Recognition of ribosomal protein uL18 by a nanobody

The surface covered by this nanobody lay on bacterial uL18, a protein of the large ribosomal subunit. It consisted of several strands and their adjoining loops, where exposed tyrosines sat among arginines and a few acidic side chains. All structures and binding effects described here were predicted by computation, and none was measured.

Target sequence: MRADAKRAARVRRHGRVRKKVSGTADRPRLAVYRSNRHIYAQLVDDGAARTLASASDLALAEGDKKVRAKQVGATLAERARAAGVDRAVFDRGGRLYHGRVKELADGAREGGLHI

Starting nanobody sequence: QVQLVESGGGLVQAGGSLRLSCAASGYTSSIFLMGWFRQAPGKEREGVAAMFLNTGHLLYADSVKGRFTISRDKGKNTVYLQMDSLKPEDTATYYCAAISSSSGDRQFEHWGQGTQVTVSS

Residues are numbered sequentially along each chain, not by an antibody convention. Each design added a mutation to the template, the best design up to that point, and was compared with it.

1. G104R placed a long, positively charged side chain in the binder's CDR3, where glycine had made no steady contact with the target. On assessment, the design was predicted to outperform the template. The arginine found no lasting partner either, so the contacts did not explain the gain. G104R was carried forward.

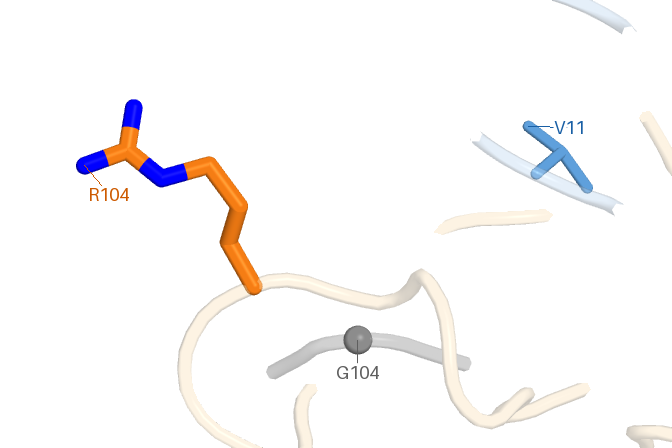
G104R with target V11, drawn as in all close-ups with the old side chain gray, the new one orange and target residues blue. In every panel, a dashed line is a polar contact in that particular model; only those that persist from model to model count as bonds in the text.

2. T55L replaced a CDR2 threonine that lay against target A49, R50 and T51 and hydrogen-bonded to T51. The mutant was expected to bind far less avidly than the template. No reliable binding arrangement emerged for it. Leucine is larger and has no hydroxyl, so it may have both crowded the site and removed a polar anchor. Threonine was retained.

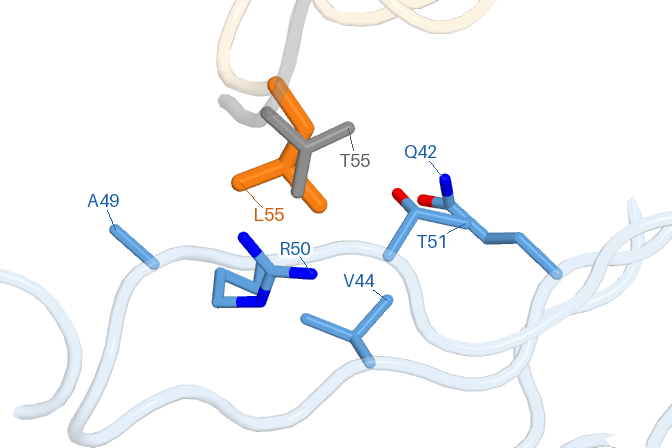
T55L with target A49, R50 and T51.

3. L33Y introduced an aromatic ring in CDR1, where the binder's leucine had rested on the target's own residue 33, a tyrosine. Relative to the template, predicted binding was far worse. This complex could not be modelled with confidence either. The rigid, hydroxyl-bearing ring probably fitted poorly in a space that suited leucine, and the mutation was dropped.

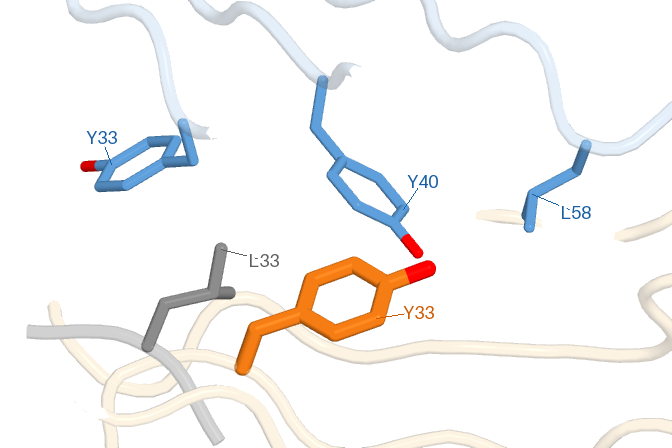
L33Y with target Y33, Y40 and L58.

4. N54Q lengthened by one methylene a CDR2 side chain that had only grazed target R29, Q42, V44 and A49. In this variant, modelled recognition of the target was better. Glutamine formed hydrogen bonds with target R29 and D46. The extra reach apparently let the amide, which can both donate and accept, engage these oppositely charged partners. N54Q joined G104R in the template.

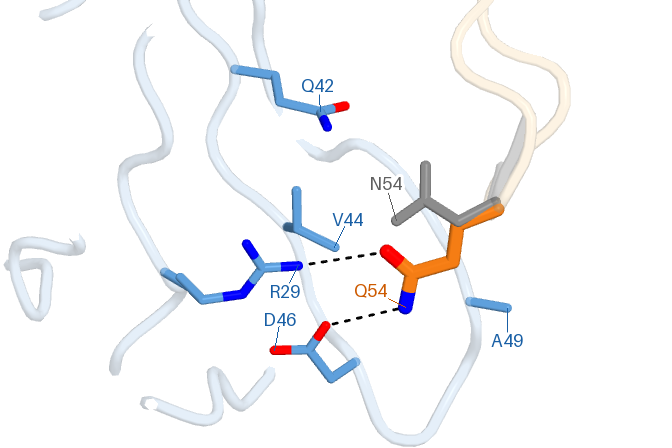
N54Q with target R29, Q42, V44, D46 and A49.

5. I99L moved the branch point of a CDR3 side chain that had packed against target Y33. The computed verdict was that binding fell sharply. The binder shifted, and both L99 and its L33 met target Y40 instead of Y33. Binder F37 left target S35, and binder G47 lost its backbone hydrogen bond to target H38. Since the two amino acids are isomers, shape was the likely cause. Isoleucine stayed.

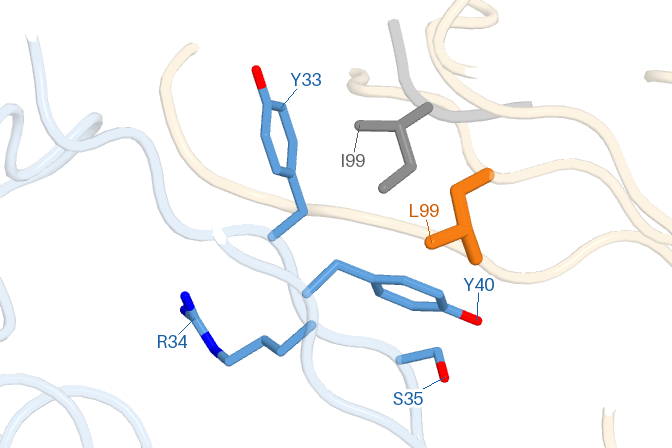
I99L with target Y33, R34, S35 and Y40.

6. Q107E put a negative charge on a CDR3 residue that lay against target R34. When assessed, the design underperformed the template in the prediction. Glutamate kept the packing and added a salt bridge to R34, so the contacts alone did not account for the loss. An exposed ion pair may fail to repay the cost of stripping water from its charges. Glutamine was kept.

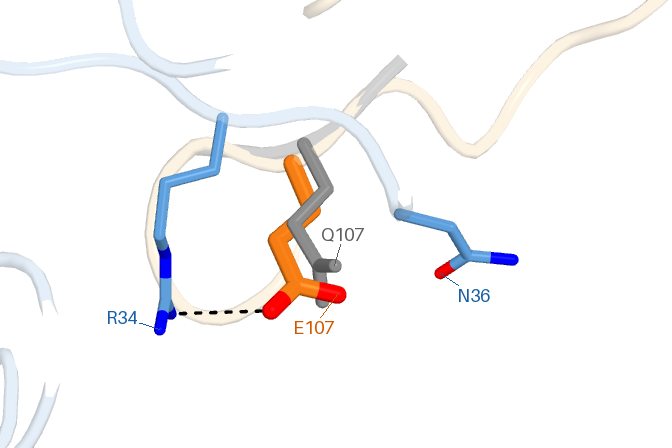
Q107E with target R34 and N36.

7. F108V shrank a CDR3 residue whose ring had touched target S35 and Y40 and whose backbone had hydrogen-bonded to that of R34. The mutant was expected to bind less avidly than the template. Valine held no stable contact, and the binder slid: its L33 moved from target Y33 to Y40, its F37 moved from S35 to H38 and L58, and its G47 lost the bond to H38. The ring had probably helped to hold the interface in register, and F108 remained.

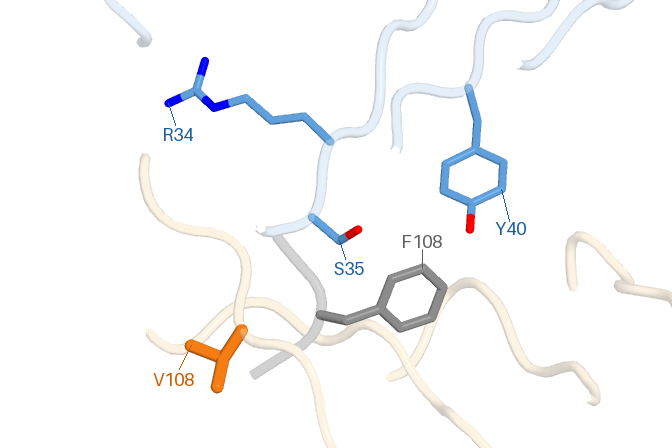
F108V with target R34, S35 and Y40.

8. F52Y added a hydroxyl to a CDR2 ring that sat on target Y33 and Q42. Compared with the template, the design was predicted to bind worse. Tyrosine touched the same residues and gained no hydrogen bond. The contacts gave no clear explanation, although partly burying an unpaired hydroxyl would carry a cost. The template kept phenylalanine.

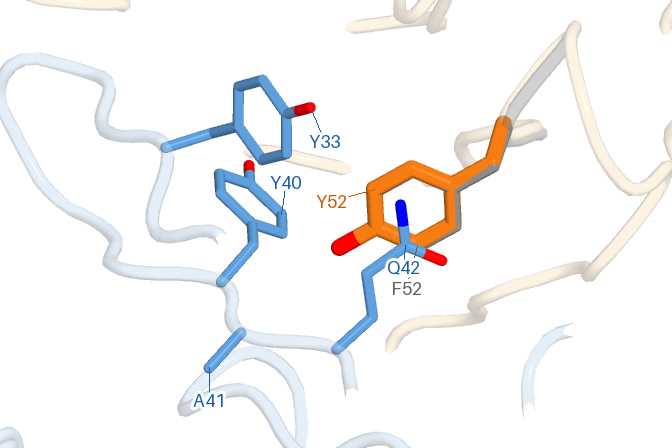
F52Y with target Y33, Y40 and Q42.

9. L33S substituted a small polar residue for the CDR1 leucine that rested on target Y33. Recognition of the target was far poorer in the model of this variant. Serine made no steady contact, and binder T55 lost its packing on target T51. New contacts from binder H57 to target Q42 and from binder D105 to target R95 did not compensate. Serine presumably offered the tyrosine too little nonpolar surface, and it was discarded.

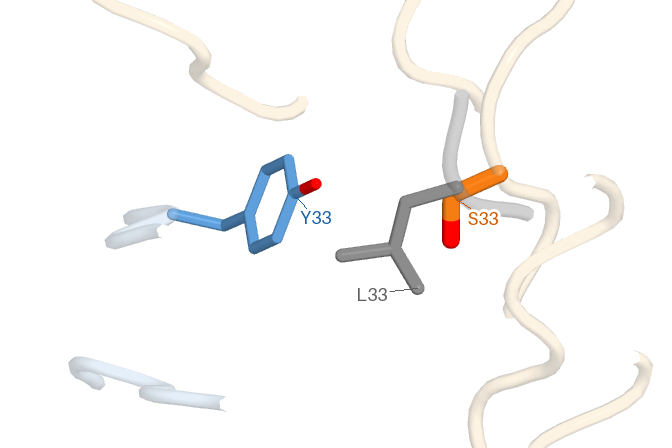
L33S with target Y33.

10. R106S shortened a CDR3 arginine that packed on target Y33, formed a salt bridge with D91 and bonded backbone to backbone with R34, while lying near the like charge of R29. The prediction put binding steeply down. Serine preserved the Y33 contact and the backbone bond, but the salt bridge disappeared along with the nearby like charge. It was probably too short to find a replacement polar partner, and arginine stayed.

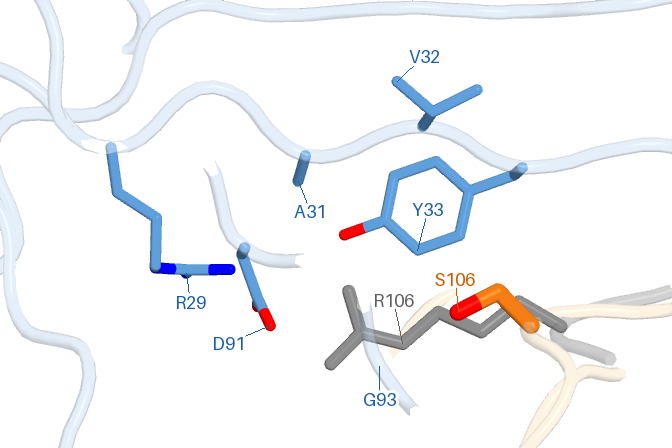
R106S with target R29, Y33 and D91.

11. Q54G removed the CDR2 side chain that hydrogen-bonded to target R29 and D46. The design was assessed as likely to underperform the template by a wide margin. Glycine merely brushed target A49. Loss of the hydrogen bonds was the most direct explanation, and a more flexible loop may have added to the penalty. Q54 was retained.

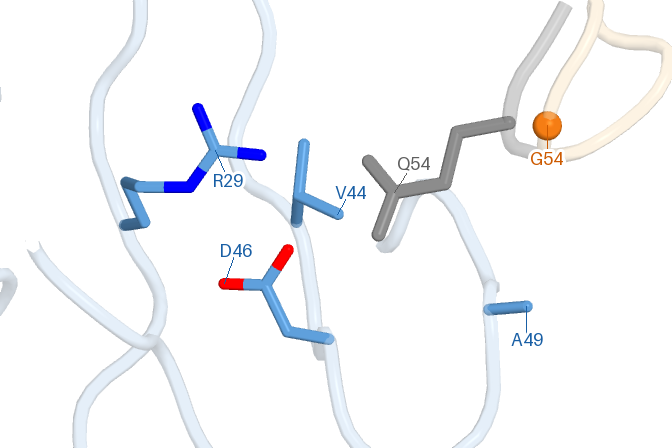
Q54G with target R29, D46 and A49.

12. Q54R exchanged the same glutamine, with its bonds to target R29 and D46, for a longer, charged residue. This mutant was expected to bind less avidly than the template. Arginine packed on D46, formed a salt bridge with it and bonded to its backbone, but also brought positive charge close to R29. Binder R106 gained contact with target G93, while binder T55 lost its packing on T51. The neutral amide apparently suited this mixed-charge site better, and it stayed.

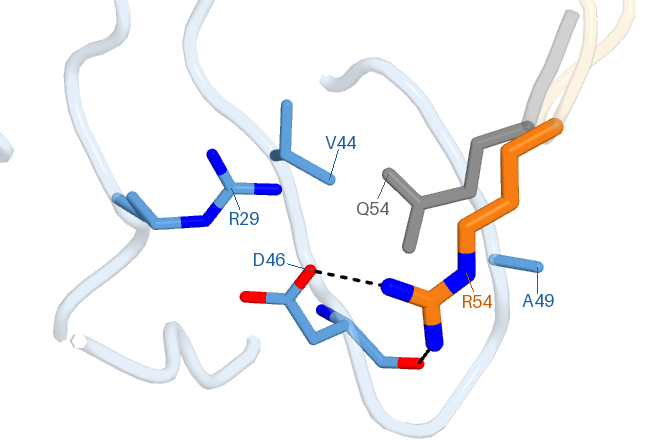
Q54R with target R29, V44 and D46.

13. R106A reduced to a methyl group the CDR3 side chain that lay on target Y33 and paired with D91. Against the template, computed binding was far worse. Alanine touched target Y33 and R95 and kept the backbone bond to R34. As with serine, no polar side-chain contact replaced the salt bridge, which probably explained the loss. The template was unchanged.

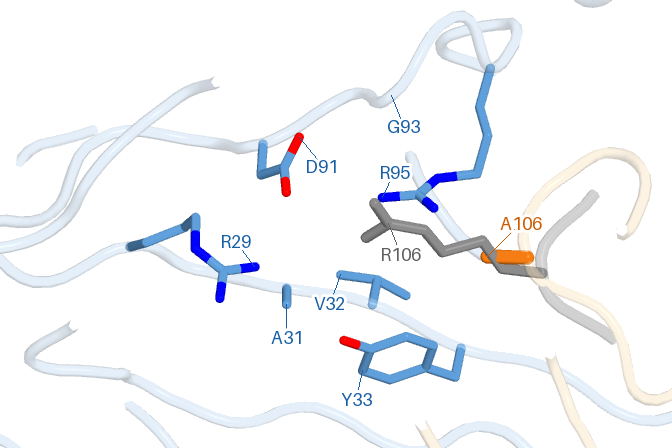
R106A with target Y33, D91 and R95.

14. H57N replaced a CDR2 histidine that touched target T51 and S54 and hydrogen-bonded to S54. Predicted recognition of the target was essentially intact in this variant. Asparagine kept the T51 contact and the hydrogen bond, though not the packing on S54, and binder A50 came against target Y40. An amide could evidently stand in for the imidazole. With no clear gain, histidine remained.

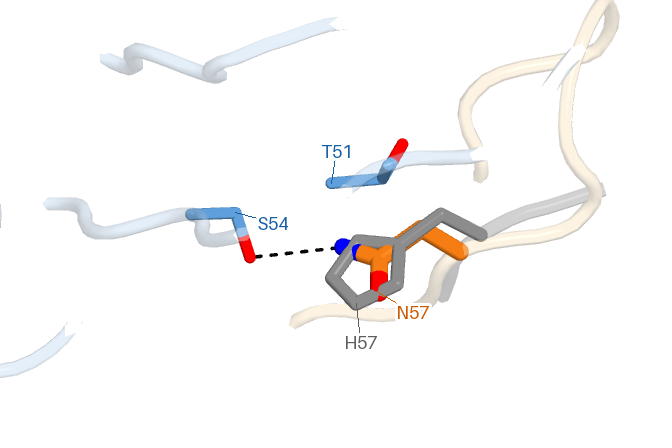
H57N with target T51 and S54.

15. L33W put the largest aromatic side chain in place of the CDR1 leucine on target Y33. The calculation had binding down by a large margin. Tryptophan still touched Y33, but binder G47 lost its bond to target H38 and binder T55 its packing on T51. The indole may have pushed neighbouring parts of the interface apart. Together with the tyrosine and serine results, this suggested a narrow size preference, and leucine stayed.

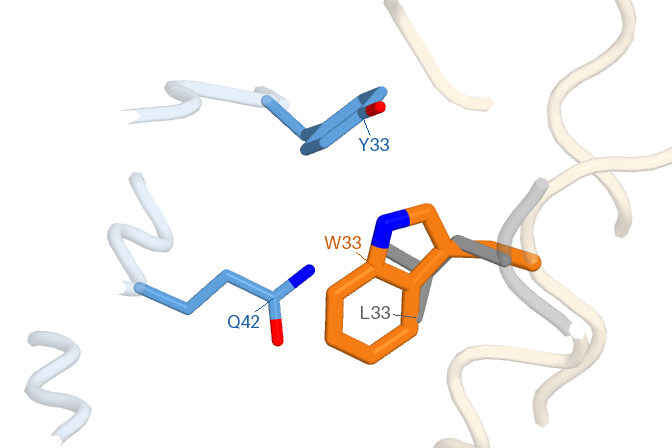
L33W with target Y33 and Q42.

16. F32E turned a CDR1 phenylalanine that lay against target Y33 into an acidic residue. On assessment, the design was predicted to outperform the template. Glutamate still packed on Y33, and binder R106 gained a hydrogen bond to the backbone of target D91. That bond may have contributed, as may a negative charge near an arginine-rich surface, although E32 formed no salt bridge. F32E was carried forward.

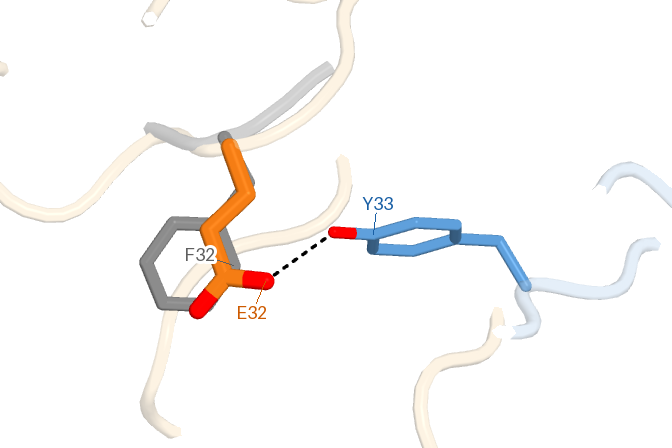
F32E with target Y33.

17. R106N placed a neutral amide at the CDR3 position that touched target Y33, bonded to the R34 backbone and now held D91 by both a salt bridge and a hydrogen bond. The mutant was expected to bind about as well as the template. Asparagine gave up D91 and removed the like charge near R29, kept the Y33 and R34 contacts, and hydrogen-bonded to the backbone of target V32. This new anchor may have supplied what serine and alanine lacked, although those were tested before F32E was present. Arginine was retained.

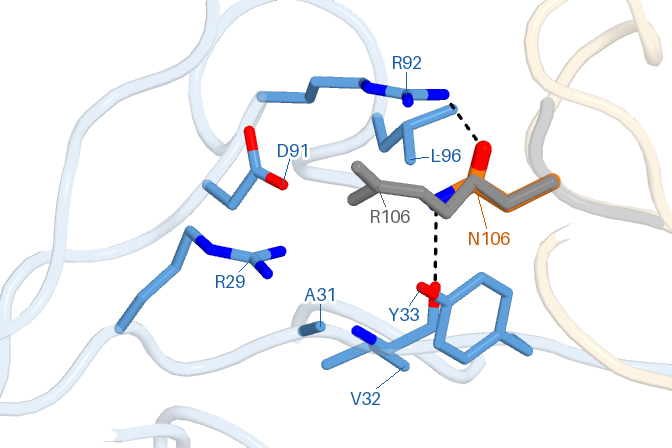
R106N with target V32, Y33 and D91.

The best design overall was F32E+N54Q+G104R. It was predicted to bind far better than the starting nanobody, and its interface was modelled with confidence.

Final nanobody sequence: QVQLVESGGGLVQAGGSLRLSCAASGYTSSIELMGWFRQAPGKEREGVAAMFLQTGHLLYADSVKGRFTISRDKGKNTVYLQMDSLKPEDTATYYCAAISSSSRDRQFEHWGQGTQVTVSS

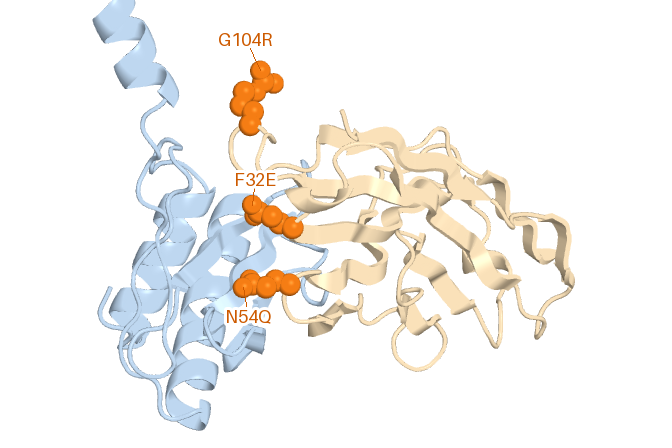
The whole final complex, with the target pale blue, the binder pale orange and the side chains that differ from the start as orange spheres.

The predictions favored a closely fitted nonpolar cluster around target Y33 and Y40: leucine at binder position 33, isoleucine at 99, and phenylalanine at 52 and 108. Larger or smaller residues at 33, different branching at 99, a hydroxyl at 52 and a smaller residue at 108 were all disfavored. Position 32 also touched Y33, but there glutamate was preferred to phenylalanine.

Around this cluster, the models favored polar side chains of the right reach. Binder position 54 did best with glutamine spanning target R29 and D46, position 55 with threonine against T51, and position 57 with either histidine or asparagine bonded to S54. In CDR3, the backbone at 106 and 108 paired with that of target R34. Position 106 accepted arginine or asparagine, each with a polar anchor on the target, but not serine or alanine. Arginine was favored over glycine at 104 for reasons the contacts did not reveal.

The changes to avoid, on these predictions, were those that altered the fit of the cluster, removed a polar anchor without replacing it, or added charge merely to make an ion pair. Glutamate at 107 and arginine at 54 each formed a salt bridge, yet neutral glutamine was favored at both positions.